Substitutions in an antibody Fv against a DUF6973 domain-containing protein

The target is a DUF6973 domain-containing protein from Burkholderiales: MNPWHLLAIKESANKALNEARSKFGAGSLHNGAGDALRHCYWSALLARDIGPDAALAFTMAHEEKPGLPKTEIEMDLFNNRVGIEIGRQSTRESDFIVASKCLNALTNKRLKVLK

The starting Fv, with heavy chain (HC) and light chain (LC) each numbered sequentially: VH: QVQLQESGPGLVKPSETLSLTCTVSGGSISSNNYPWGWIRQPPGKGLEWIGSIKVSGLTLYNPSLKSRVTISVDTSKNQFSLKMNSMTAADTAVYYCARELRYEDDSGRLEFALVFDYWGQGTLVTVSS VL: QSALTQPPSVSGAPGQRVAISCTGSSANIGAGNDVHWYQQLPRTAPKLLIYGGNRRPSGVPDRFSGSQSGTSASLVITGLQPEDEADYFCQSFDDSLFGFVFGTGTKVTVL

Co-folded model of the target and the binder:
Amino acid sequence: MNPWHLLAIKESANKALNEARSKFGAGSLHNGAGDALRHCYWSALLARDIGPDAALAFTMAHEEKPGLPKTEIEMDLFNNRVGIEIGRQSTRESDFIVASKCLNALTNKRLKVLK
Amino acid sequence: QVQLQESGPGLVKPSETLSLTCTVSGGSISSNNYPWGWIRQPPGKGLEWIGSIKVSGLTLYNPSLKSRVTISVDTSKNQFSLKMNSMTAADTAVYYCARELRYEDDSGRLEFALVFDYWGQGTLVTVSS
Amino acid sequence: QSALTQPPSVSGAPGQRVAISCTGSSANIGAGNDVHWYQQLPRTAPKLLIYGGNRRPSGVPDRFSGSQSGTSASLVITGLQPEDEADYFCQSFDDSLFGFVFGTGTKVTVL
Repeated sequence: MNPWHLLAIKESANKALNEARSKFGAGSLHNGAGDALRHCYWSALLARDIGPDAALAFTMAHEEKPGLPKTEIEMDLFNNRVGIEIGRQSTRESDFIVASKCLNALTNKRLKVLK
Repeated sequence: QVQLQESGPGLVKPSETLSLTCTVSGGSISSNNYPWGWIRQPPGKGLEWIGSIKVSGLTLYNPSLKSRVTISVDTSKNQFSLKMNSMTAADTAVYYCARELRYEDDSGRLEFALVFDYWGQGTLVTVSS
Repeated sequence: QSALTQPPSVSGAPGQRVAISCTGSSANIGAGNDVHWYQQLPRTAPKLLIYGGNRRPSGVPDRFSGSQSGTSASLVITGLQPEDEADYFCQSFDDSLFGFVFGTGTKVTVL
């Protein structure tokens, strides 16, 4: 795997968490609006940096952890797919622009929020 | 097109720290997710990669140099920099800054080619008492 | 520290064909990592000549070509010209070092 892709995979989760924390309080980071933003941005960064097919594989594997409620898995998978499409269309865009697109998706109610 | 220029002292005393700056012009250091690298060449010898950085802060270092090297970016000045501690005579070299090539693959994505397409002119750094 | 191995020098008369070998290991070329080539004229910075094993950047004449197979690569110059007299370096990525590795360099002399 390309070494810059390996570094991007390691850092994408941290970037997405930090962006969600900067925009929302801790209470929304579980099934709330912050969680939706985090999943969108995480999967968008992956799809931009390692390609949409690899991003889909990584995000699906992440969501298949045992013990999670089916409704939470379905929400996370939906938000990840929105993010993957954003990332697929953002191959030349900065982190900031990708985050802005994910925030627009959230504010325009294109992401699922259970809370 | 993009141009790179190294600047810094040409003479460094043994045990002291080298500090070099690369100024990028003709384009933004932040554009297209390019990595930016430092490579050196001792007089009459081959090339040695020191490290590379992306504006995001993601950094790769040559493991043989990693303990004494720091690379950083200043986007407000369109520059990236090299610091190398504990200089010795063996570190005497021409130091180059360079951009890593990104190319468009068959699916239209920009990929990392892991090769340097634009180089600065180089600056000789001599380590001598 | 391992470098990619190149012959120290090759020579040819104008119009002839010369080839420069680049030999690596299972950790770099043998891992499927692309080989790139640089030309370095005296007292100048290296210039990208071939990347991705066989691709030429715009402005590089088609008399320069690259290939790779197994743990080795080759740069071929056909129709050798006096301006081709330079040092040539190969370069790849090494998975064990997690870093860039350069060849030992080859001086091409035009007779």

All structures and binding outcomes here are computed, not measured.

The first mutant is HC P35L, in CDR-H1, where the proline rests against target Trp4. Due to this substitution, the predicted interaction is severely undermined relative to the parent, here the starting Fv. No reliable bound arrangement emerges. Leucine may be too bulky for a space that suits the compact proline ring.

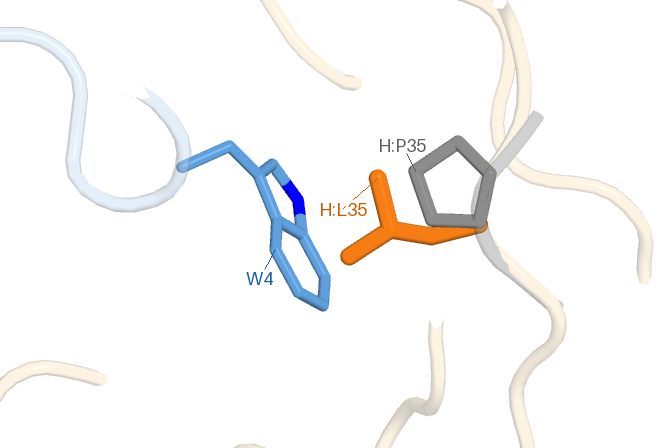
HC P35L laid onto the parent's pose near target Trp4, with the old side chain gray, the new one orange and target residues blue. Throughout, dashed lines are the polar contacts of just the one model drawn; the text counts only contacts that most of the models share.

LC F93T replaces a CDR-L3 phenylalanine that lies against target Pro3. In this mutant, predicted recognition of the target is about equal to that of the parent, which is kept. The threonine only grazes target Met1, but HC Leu60 gains contact with target Pro3, HC Leu114 reaches target Asn2, and LC Asn33 hydrogen-bonds to the backbone of target Met1. These additions may offset the loss of the ring.

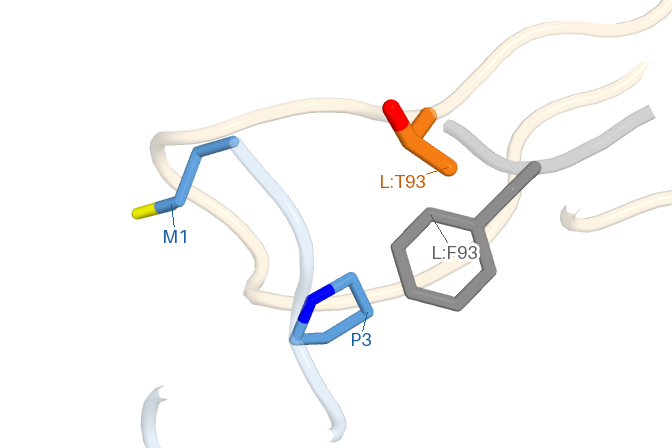
LC F93T with target Met1 and Pro3.

LC F93I puts isoleucine in place of the same ring beside target Pro3. When it is applied, binding should persist essentially unchanged, and the phenylalanine stays. Isoleucine keeps the Pro3 contact, while HC Leu60 again meets Pro3 and LC Asn33 bonds to the target Met1 backbone. An aromatic side chain seems unnecessary here.

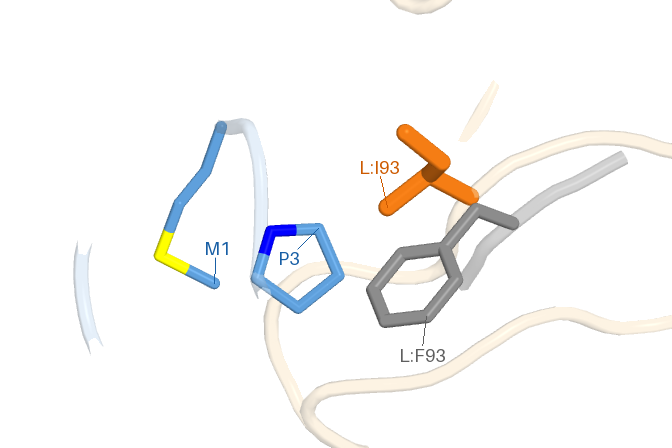
LC F93I with target Met1 and Pro3.

HC E104Y changes a CDR-H3 glutamate that has no consistent contact with the target. The mutant is predicted to bind better, and it becomes the parent. The tyrosine has no consistent contact either, although HC Lys54 now hydrogen-bonds to the backbone of target Asp49 and HC Leu58 packs against that residue. Direct contacts do not explain the gain; a shift in loop conformation or the removal of a negative charge could contribute.

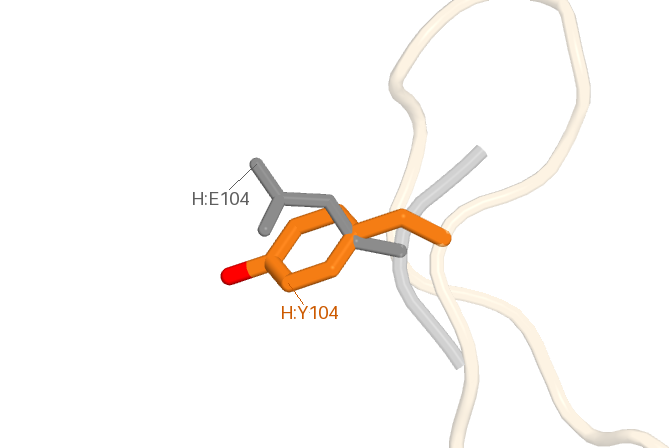
HC E104Y, with the earlier binder laid onto the new pose and no target residue near enough to draw.

Next is HC L114I, at a CDR-H3 leucine that touches target Pro3. Computed affinity is greatly decreased relative to the parent, and the substitution is dropped. The mutant cannot be placed on the target with confidence. Isoleucine matches leucine in size and hydrophobicity but branches closer to the backbone, which suggests that exact shape matters here.

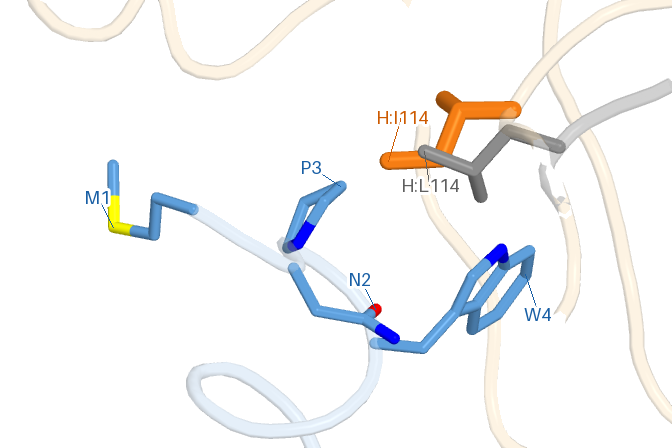
HC L114I with target Met1, Asn2, Pro3 and Trp4.

HC L60Y changes a CDR-H2 leucine that sits against target Trp4 and Leu7. The predicted outcome for binding is a steep decline, so leucine stays. The tyrosine touches target Pro3, Trp4 and Leu7, and LC Phe93 and LC Asp95 pick up target Met1. However, HC Phe112 loses its backbone hydrogen bond and packing with target Asn2, and HC Leu58 leaves target Asp49. The larger ring probably nudges the target out of position, at a cost the added contacts do not repay.

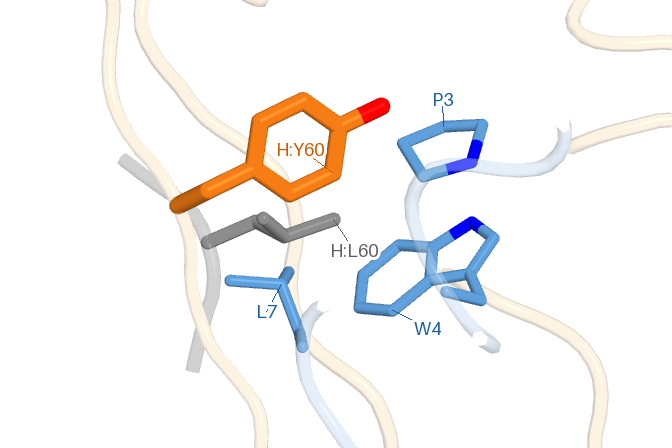
HC L60Y with target Pro3, Trp4 and Leu7.

LC F98D replaces a CDR-L3 phenylalanine in contact with target Pro3 and Leu6. Due to this substitution, the modelled interaction is reinforced, and it is carried forward alongside HC E104Y. The aspartate makes no lasting contact with the target. HC Leu60 gains target Pro3, while HC Leu58 gives up target Trp4. Removing the ring may let the target helix settle better against the heavy chain, though the effects of size and charge cannot be separated.

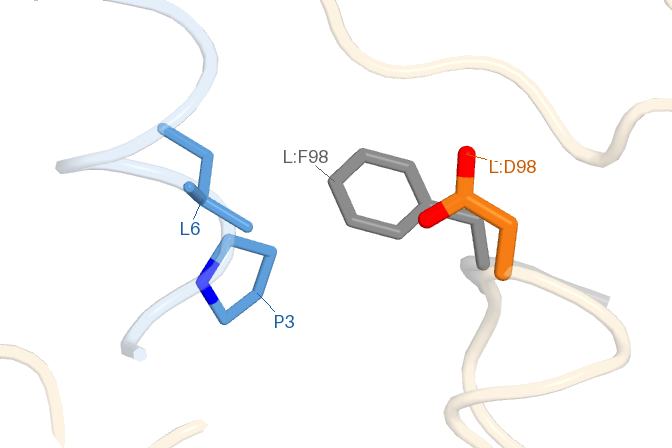
LC F98D with target Pro3 and Leu6.

HC L114E returns to the CDR-H3 leucine, which in the current parent touches target Asn2 and Pro3. In this mutant, predicted recognition is far poorer, and the parent stands. No dependable complex is obtained. A likely reason is that a carboxylate is costly to strip of water and cannot reproduce the nonpolar fit of leucine against proline.

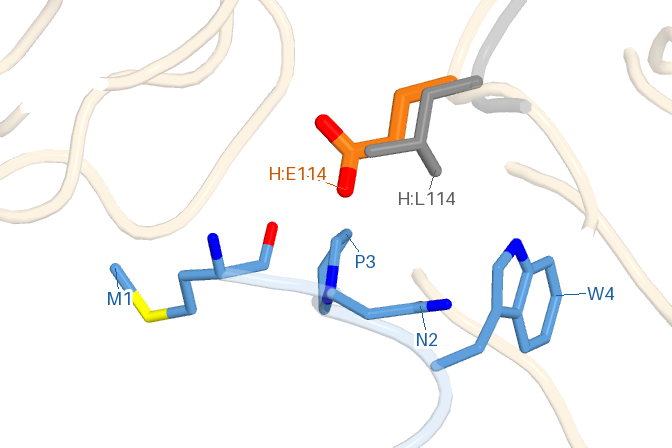
HC L114E with target Met1, Asn2, Pro3 and Trp4.

HC K54L alters a CDR-H2 lysine that lies along target Trp4 and hydrogen-bonds to the backbone of target Asp49. When it is applied, binding is expected to strengthen, and this mutant becomes the parent. Leucine keeps the Trp4 contact and gives up the hydrogen bond. The useful part of the lysine was probably its hydrocarbon stem, and leucine offers the indole a similar surface without a charge to bury.

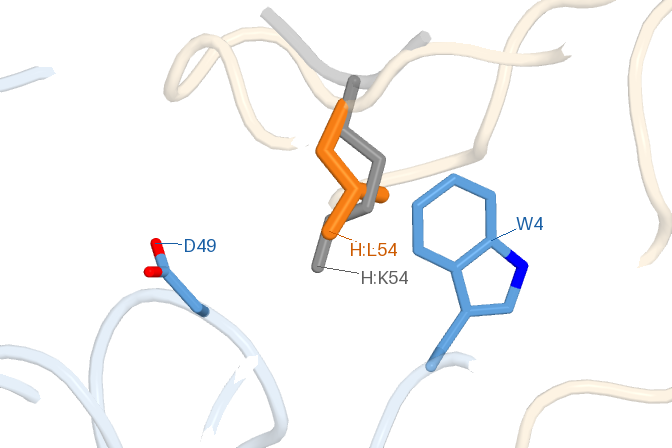
HC K54L with target Trp4 and Asp49.

HC S52H changes a CDR-H2 serine that also borders target Trp4. The mutant is predicted to bind worse and is set aside. Histidine still touches Trp4, but HC Phe112 loses contact with target His5. The imidazole may take up more room than is available beside the tryptophan and disturb the neighboring packing.

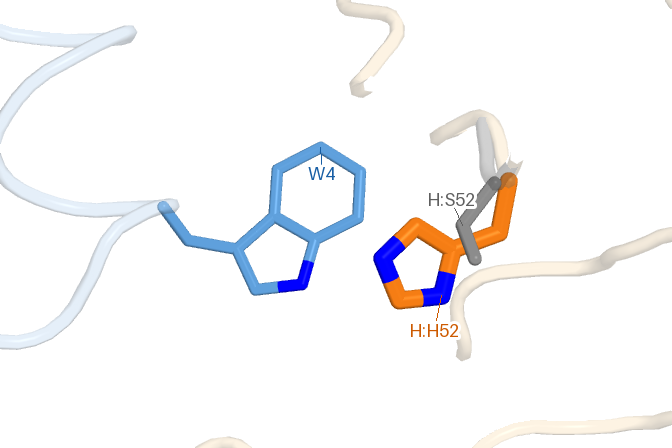
HC S52H with target Trp4.

Next is HC E100R, at a CDR-H3 glutamate that both packs against target Trp4 and hydrogen-bonds to it. Computed affinity is sharply decreased relative to the parent, so glutamate is retained. There is no trustworthy pose to inspect. Glutamate can accept a hydrogen bond from the indole NH, whereas arginine is a longer, positively charged donor, so it probably removes the bond and crowds the site.

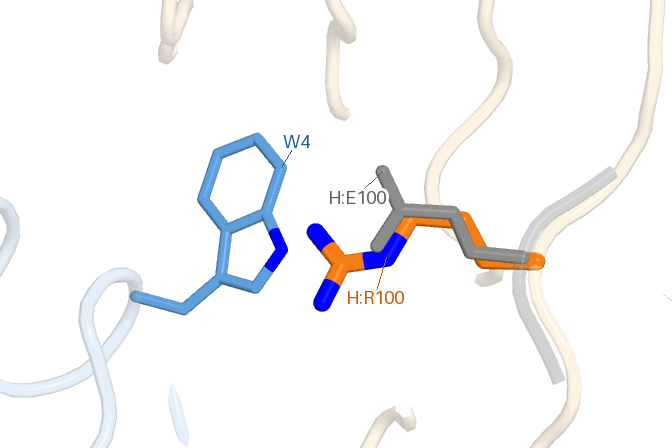
HC E100R laid onto the parent's pose, with target Trp4.

HC F112L replaces a CDR-H3 phenylalanine that contacts target Asn2, Trp4, His5 and Ile50 and bonds to Asn2 through its own backbone. The modelled outcome for binding is a decline, and the parent is kept. Leucine preserves the backbone bond but packs only against Trp4. The contact of HC Ser30 with target Arg92 and the hydrogen bond from HC Glu111 to target His5 also disappear. The broad ring appears to span a surface that leucine cannot cover.

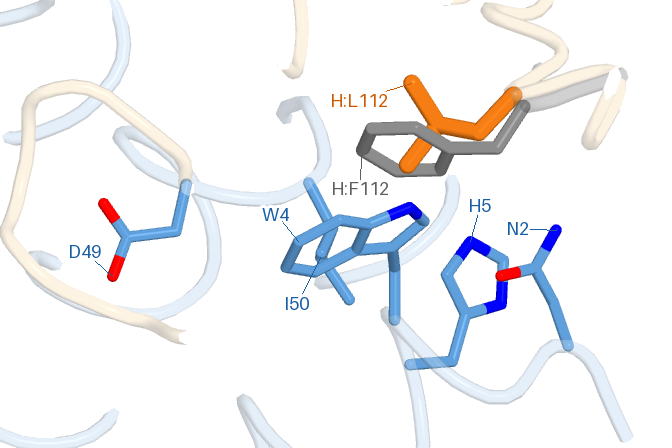
HC F112L with target Asn2, Trp4, His5, Asp49 and Ile50.

HC L114H puts histidine in place of the leucine lying against target Pro3. Due to this substitution, the predicted interaction is badly undermined, and leucine stays. Histidine still touches Pro3, but the hydrogen bonds from HC Glu111 to target His5 and from the HC Phe112 backbone to target Asn2 are lost. Together with the isoleucine and glutamate mutants, this suggests that leucine's particular shape and nonpolar surface help keep CDR-H3 aligned with the target.

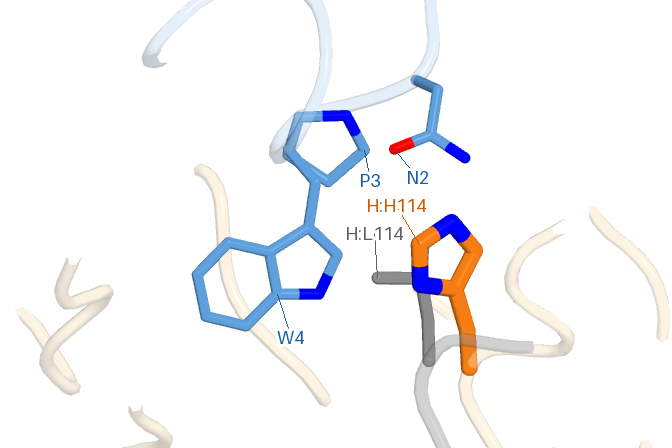
HC L114H with target Asn2, Pro3 and Trp4.

HC S56R changes a CDR-H2 serine that hydrogen-bonds to target Asp49. When it is applied, binding is expected to weaken, and the substitution is not kept. Arginine packs against target Arg48 and Asp49 without that hydrogen bond, bringing its positive charge close to Arg48. HC Ser30, Leu60 and Glu111 lose their respective contacts with target Arg92, Pro3 and His5. Repulsion and added bulk probably outweigh any attraction to the aspartate.

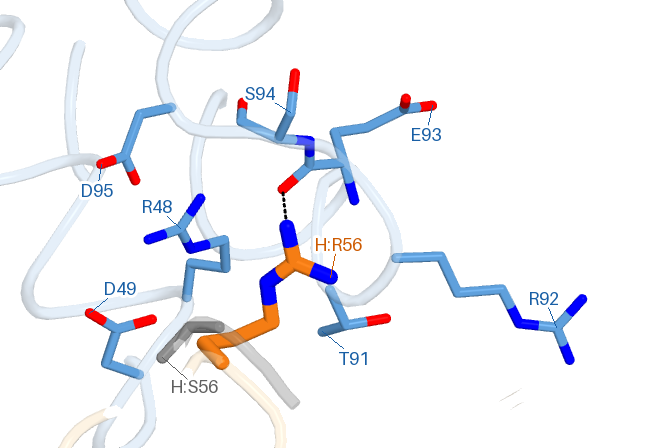
HC S56R with target Arg48, Asp49 and the stretch from Thr91 to Asp95.

The best design carries HC K54L, HC E104Y and LC F98D. It is predicted to bind far better than the starting Fv, with moderate confidence in the modelled interface.

Its sequence is: VH: QVQLQESGPGLVKPSETLSLTCTVSGGSISSNNYPWGWIRQPPGKGLEWIGSILVSGLTLYNPSLKSRVTISVDTSKNQFSLKMNSMTAADTAVYYCARELRYYDDSGRLEFALVFDYWGQGTLVTVSS VL: QSALTQPPSVSGAPGQRVAISCTGSSANIGAGNDVHWYQQLPRTAPKLLIYGGNRRPSGVPDRFSGSQSGTSASLVITGLQPEDEADYFCQSFDDSLDGFVFGTGTKVTVL

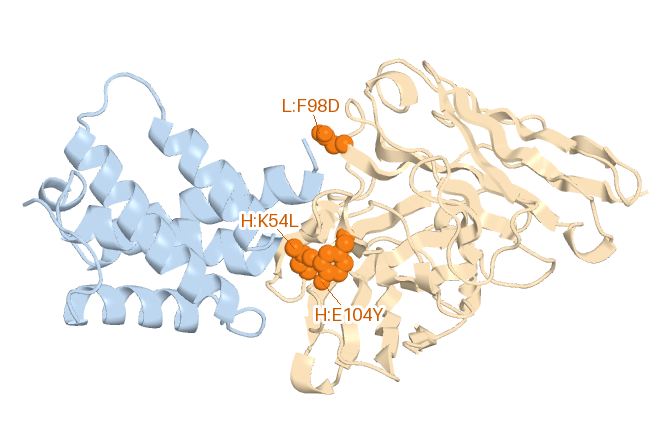
The final complex, with the target pale blue, the binder pale orange and the side chains that differ from the start as orange spheres.

The predictions favor a binder that fits closely around target Trp4 and Pro3, mainly through the heavy chain. Around Trp4 they favor compact residues at HC Pro35 and Ser52, leucines at HC 54 and 60, and a hydrogen-bond acceptor at HC Glu100. HC Phe112 supplies a broad ring reaching target His5 and Ile50, plus a backbone bond to target Asn2. Against Pro3, leucine at HC 114 is strongly preferred to every alternative tried.

Near target Asp49, the small, hydrogen-bonding HC Ser56 is favored over arginine. HC Asn33 bonds to the Asp49 backbone and HC Leu58 covers target Leu7, Ala8 and Glu11, though neither position is varied. LC 93 tolerates smaller side chains. Aspartate at LC 98 and tyrosine at HC 104 are favored without consistently touching the target, so positions outside direct contact matter too.

The predictions disfavor extra bulk around target Trp4, charge reversal at HC 100, a smaller aliphatic side chain at HC 112, reshaping at HC 114, and a long, positively charged side chain beside target Arg48.